The target is a type I restriction enzyme HsdR N-terminal domain-containing protein from a Saprospiraceae bacterium.

Target sequence: MNLEKYFTFLKRNEGKIFDPIRKKWFIETKEEIVRQLMLHYLIYELKYGSGRIAVEKRIKLGNTIKRFDIVIYDLHIQPMILIECKSYTLDIKESAIYQIARYNITLKAPYLCITNGLIQNCAYINFTDMKIEKIDSLPYCISG

Starting minibinder sequence: MLTLEEYKQKVLDRIAELRALKAKMTKEEVKAEVAKLFKFVREVRDLFKTNSKAIQDMLRAIRDFYLE

All structures and binding outcomes described here are computed predictions, not measurements.

On a first pass, L67->M seems neutral for predicted binding. In helix 3 of the binder, L67 rests against target I33 and Y88. Methionine keeps I33 and trades Y88 for target F7 and R12, apparently an even exchange. The starting design is retained.

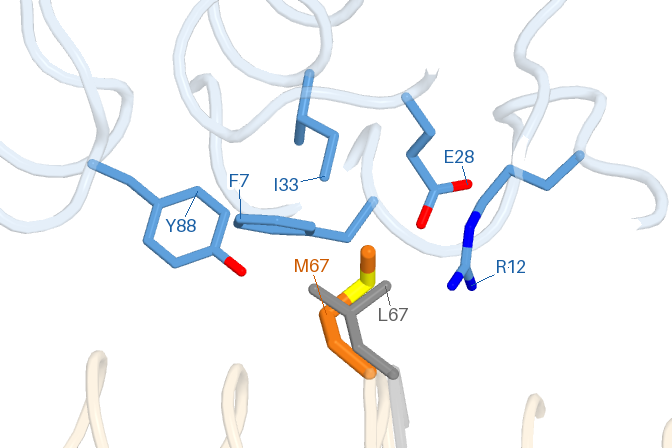
L67->M near target F7, R12, I33 and Y88, with the old side chain in gray, the new one in orange and target residues in blue. Dashes in these pictures mark polar contacts in a single prediction; the discussion ignores those that don't recur across predictions.

With Y66->A, affinity for the target is expected to decrease. The helix 3 tyrosine lies against target F7 and T8, and the alanine variant cannot be placed reliably on the target. The starting design may depend on that packing, although the uncertain pose leaves the cause open. The edit is dropped.

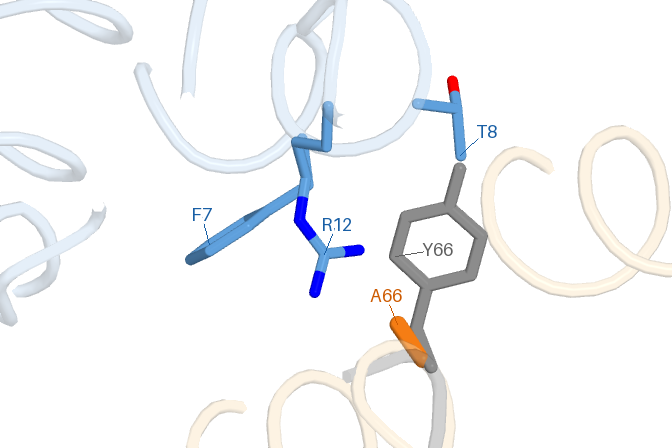
Y66->A laid onto the earlier design's pose, with target F7, T8 and R12.

The binder is next changed by R45->Y, and predicted binding is impaired. From helix 2, R45 forms a hydrogen bond to target N2 and a salt bridge with target E4. The variant has no well-defined binding mode, plausibly because tyrosine lacks the positive charge that complements the glutamate. R45 stays.

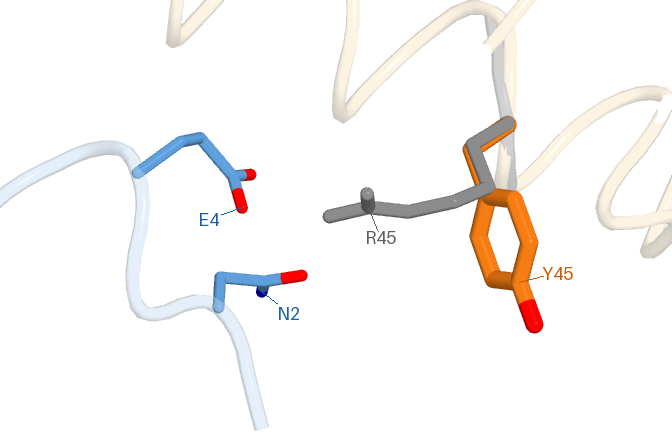
R45->Y laid onto the earlier design's pose, with target N2 and E4.

L59->W yields a binder predicted to be about equivalent to the starting design. L59, in helix 3, contacts target E4. Tryptophan preserves that contact and reaches target L118, while binder R42 gains a salt bridge with E4. The site seems to have room for a larger hydrophobic group without rewarding it, and the edit is not kept.

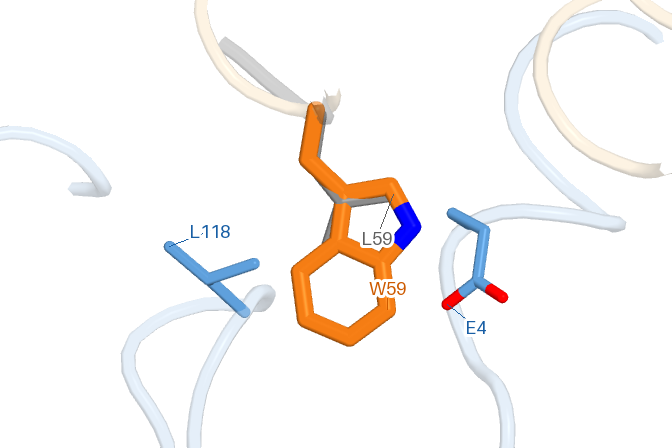
L59->W beside target E4 and L118.

Evaluation of L59->Q indicates that it hurts modelled binding. Where leucine sits against target E4, glutamine leaves the complex without a dependable arrangement. Since tryptophan is tolerated, the likely difficulty is the polar amide, which offers less nonpolar surface for packing. Leucine is retained.

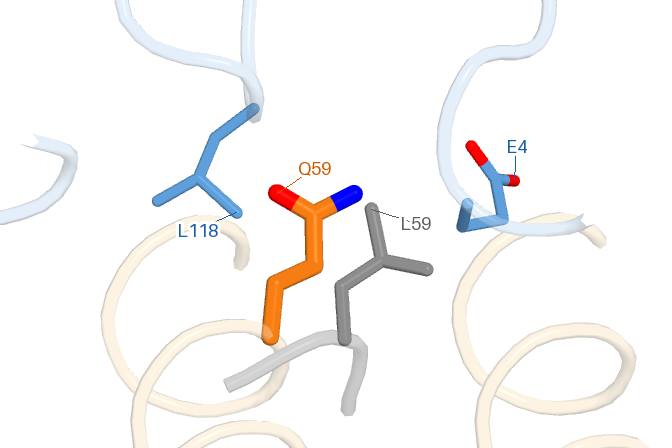
L59->Q beside target E4 and L118.

R63->M appears to help predicted binding greatly. The helix 3 arginine contacts target F7 and Y88, and methionine keeps both while adding target L118. Nearby, binder Q56 also reaches L118, and binder R60 settles against Y88 and hydrogen bonds to its backbone. A flexible, uncharged side chain probably suits this aromatic and aliphatic patch because it fills the space without the cost of burying a charge. This variant becomes the best design so far.

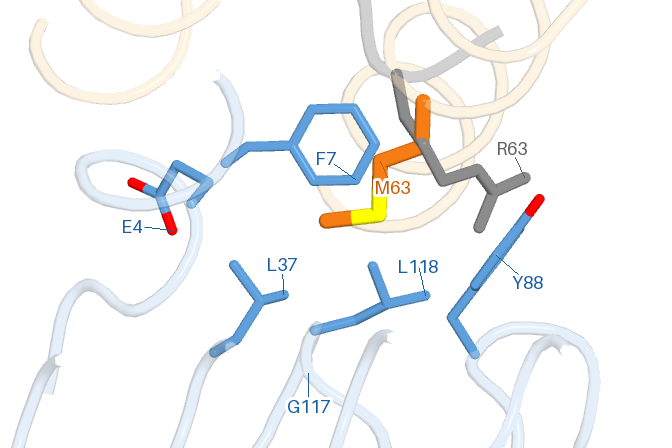
R63->M among target E4, F7, L37, Y88, G117 and L118.

If V34->N is added to that design, affinity is predicted to fall. V34, in helix 2, packs against target T8, whereas asparagine only grazes target F7 and T8. Valine's branched, nonpolar shape probably fits the threonine methyl group better than an amide does. The edit is discarded.

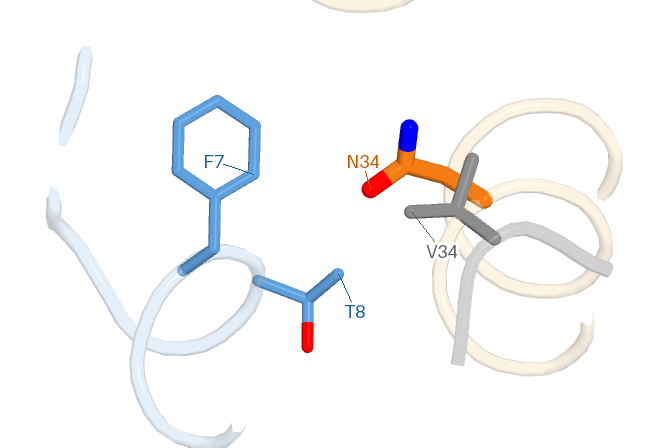
V34->N with target F7 and T8.

The binder is changed by Y66->G, and an enhancement of predicted binding follows. In the best design so far, Y66 touches target F7. Glycine gives up that contact, but its backbone hydrogen bonds to target R12, and binder V34 now reaches F7. Removing the ring may let the end of helix 3 adjust toward the target. Alanine was unfavorable here before M63 was introduced, so the difference could reflect either glycine's backbone freedom or the changed background. Y66->G is carried forward with R63->M.

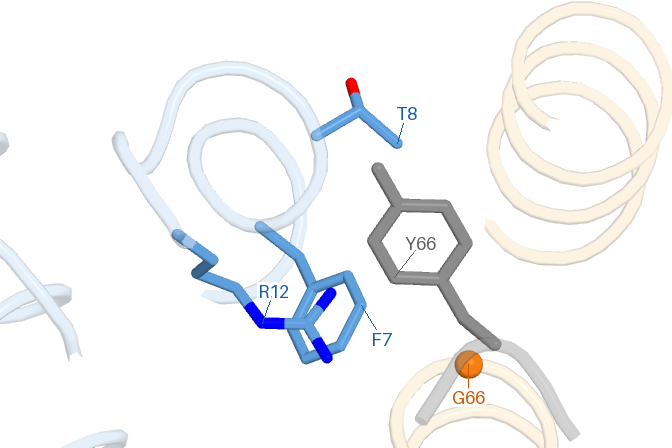
Y66->G with target F7, T8 and R12.

L59->K, applied to the R63->M/Y66->G design, yields a binder predicted to be looser. Lysine leaves target E4 to lie against target L118 and hydrogen bond to its backbone. The salt bridge with E4 passes from binder R45 to R42. The new contacts apparently fail to make up for the old ones and, as with glutamine, a polar residue seems ill suited to this position. L59 stays.

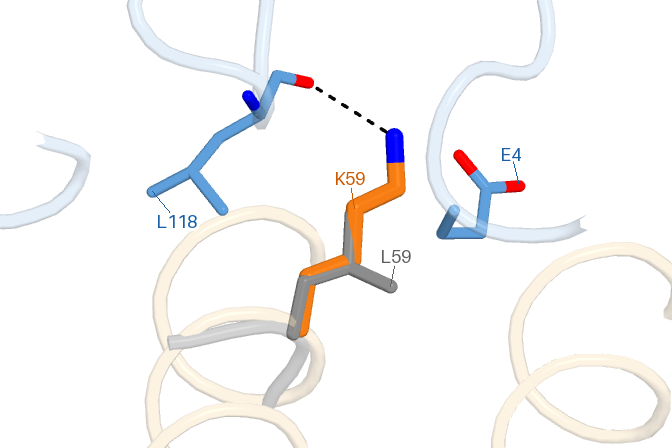
L59->K beside target E4 and L118.

When R60->L is evaluated, it hurts computed binding severely. R60, in helix 3, lies along target Y88 and L118 and hydrogen bonds to the Y88 backbone. Leucine retains only the packing with Y88. Binder D64 also loses its hydrogen bond and packing with that tyrosine, while binder L67 picks up target R12. Arginine probably secures this target loop through its combination of length and a hydrogen-bonding tip, neither of which leucine offers. The edit is rejected.

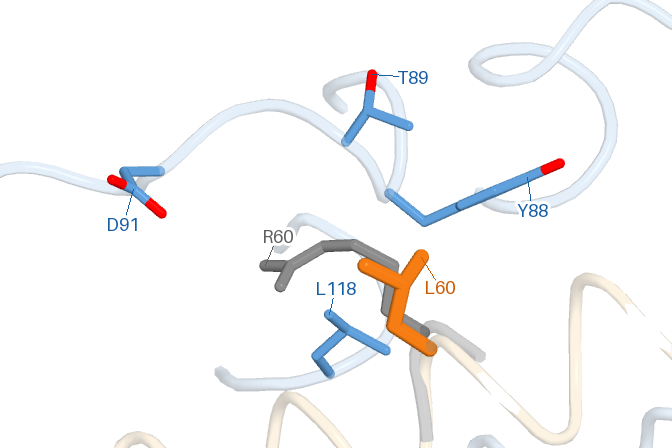
R60->L near target Y88, T89, D91 and L118.

L67->Y looks neutral for predicted binding. Leucine at this stage contacts target F7, I33 and Y88. Tyrosine keeps I33, extends to target E28 and K30, and hydrogen bonds to the E28 backbone, while its own backbone bonds to target R12. Binder D64 gains a salt bridge with K30. These polar contacts may merely offset the lost hydrophobic packing and the cost of displacing water. The best design so far is unchanged.

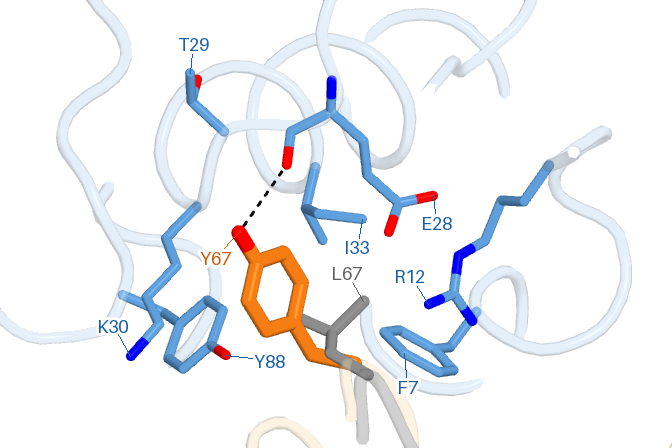
L67->Y among target F7, R12, E28, K30, I33 and Y88.

In the event of R45->E, affinity is expected to decrease. The arginine's bonds to target N2 and E4 disappear, and glutamate finds no lasting partner. Binder R42 takes over both interactions and bonds to the backbone of target L118, but binder N51 and Q56 lose L118, and binder V34 loses target T8. Repulsion from E4 may shift the interface. Together with the tyrosine result, this argues for a positive charge at position 45, and arginine is kept.

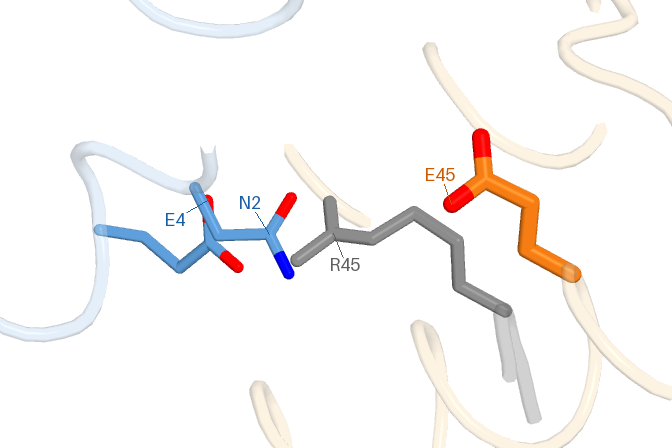
R45->E with target N2 and E4.

Changing the binder by F38->V impairs modelled binding. F38, in helix 2, spans target E4 and F7, while the shorter valine reaches only E4. Binder R42 also moves off target N2 and forms a salt bridge with E4, coming up against the like charge of target K5. Both the lost aromatic contact and this repulsion may contribute. The edit is dropped.

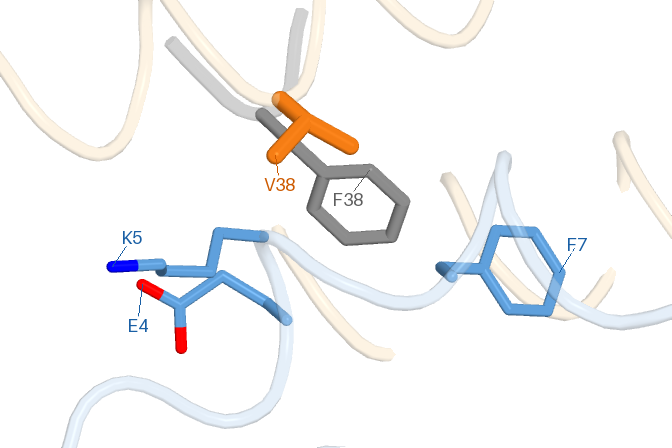
F38->V with target E4, K5 and F7.

The reversion M63->R yields a binder predicted to be far looser. In the best design so far, M63 nestles among target E4, F7, Y88 and L118. With arginine restored, no reliable docking emerges. The preference for methionine thus holds with either tyrosine or glycine at binder position 66, supporting the inference that this patch disfavors a buried charge. M63 stays.

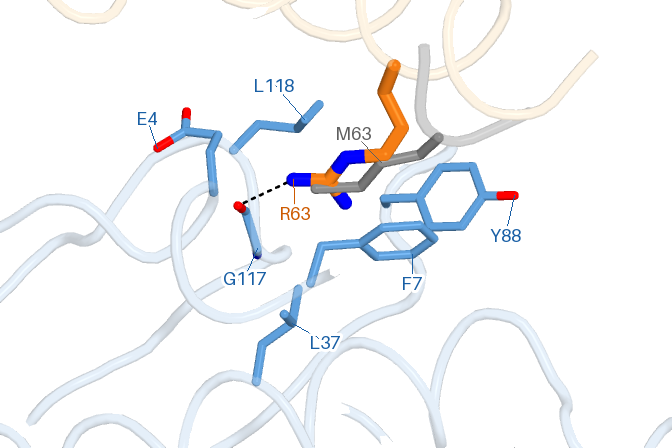
M63->R among target E4, F7, L37, Y88, G117 and L118.

Binding is evaluated for F38->Y, which is predicted to hurt it. Tyrosine touches target E4 and F7 just as phenylalanine does, so the contacts do not explain the decline. One possibility is that the added hydroxyl is partly buried without a hydrogen-bond partner. Phenylalanine is retained.

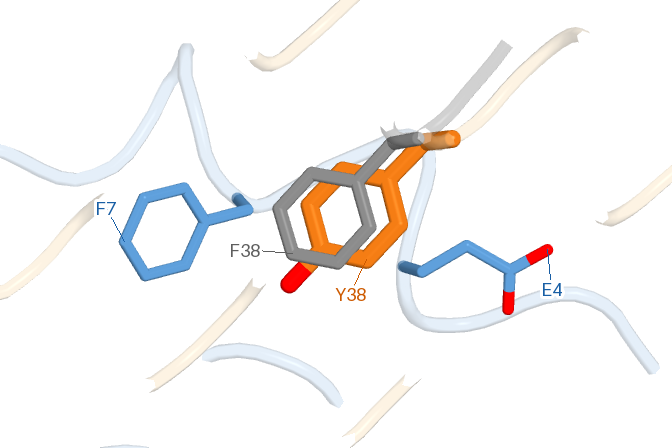
F38->Y with target E4 and F7.

R42->W seems to weaken predicted binding. R42, in helix 2, rests on target N2 and E4. Tryptophan instead lies against target E4 and K5 and hydrogen bonds to E4, and binder D64 gains a salt bridge with target K30. Losing the N2 contact and a positive charge near E4 may outweigh these additions. The edit is not adopted.

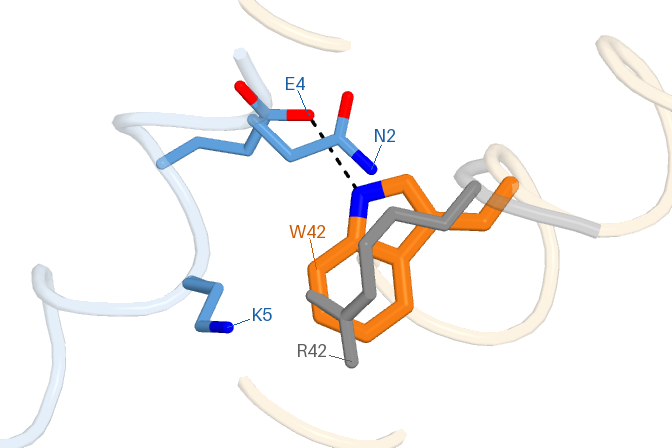
R42->W with target N2, E4 and K5.

With K31->F, computed affinity decreases. K31, in helix 2, contacts target T8, and phenylalanine adds target F7. Elsewhere, binder R60 reaches target T89, the backbone of binder L67 bonds to target R12, and binder R42 exchanges packing against target E4 for a salt bridge. However, binder V34 loses T8 and binder R45 loses its hydrogen bond to target N2. The ring may gain its contact by displacing the rest of helix 2, and K31 is kept.

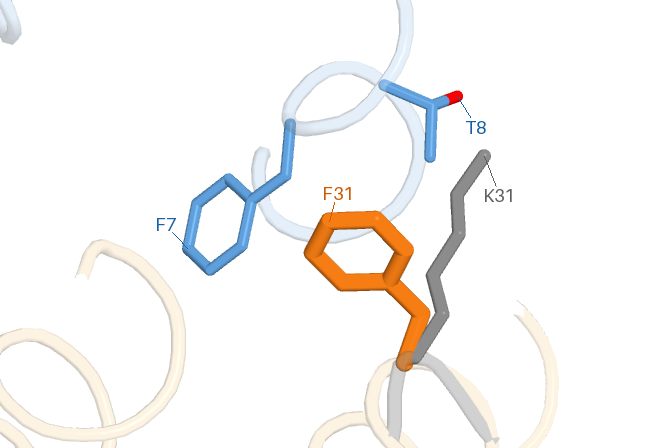
K31->F with target F7 and T8, the old binder laid onto the new pose.

The best design overall is R63->M/Y66->G, which is predicted to bind far better than the starting design and has a confidently modelled interface.

Final sequence: MLTLEEYKQKVLDRIAELRALKAKMTKEEVKAEVAKLFKFVREVRDLFKTNSKAIQDMLRAIMDFGLE

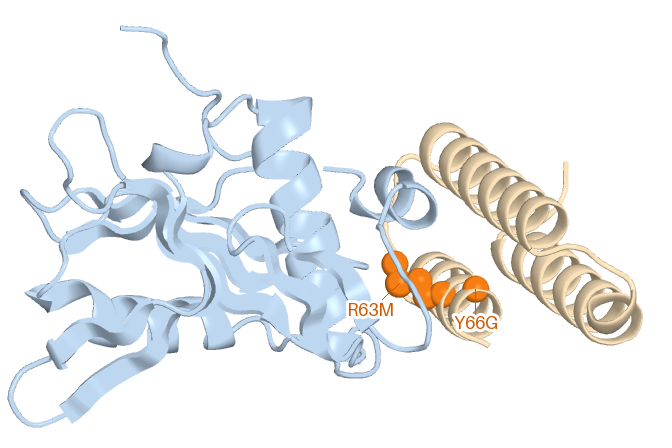
The final complex, with the target in pale blue, the binder in pale orange and the side chains that differ from the start as orange spheres.

The predictions favor a binder that covers the hydrophobic patch at target F7, Y88 and L118 and makes polar contacts around it. On binder helix 3, the largest effects come from methionine at 63, within the patch, and arginine at 60, which bonds to the target Y88 backbone. Alongside M63, glycine is preferred to tyrosine at 66, where its backbone meets target R12. Position 59 favors a hydrophobic residue, either leucine or tryptophan, and position 67 accepts leucine, methionine or tyrosine about equally. On binder helix 2, the preferred residues are K31 and V34 against target T8, F38 against target F7, and R42 and R45 beside target N2 and E4.

The predictions argue against arginine at binder position 63, leucine at 60, polar residues at 34 or 59, a smaller or hydroxylated side chain at 38, loss of the positive charge at 45, and bulky aromatics at 31 or 42. Additional contacts alone are a poor guide, since several variants gain hydrogen bonds or salt bridges with no improvement in predicted binding.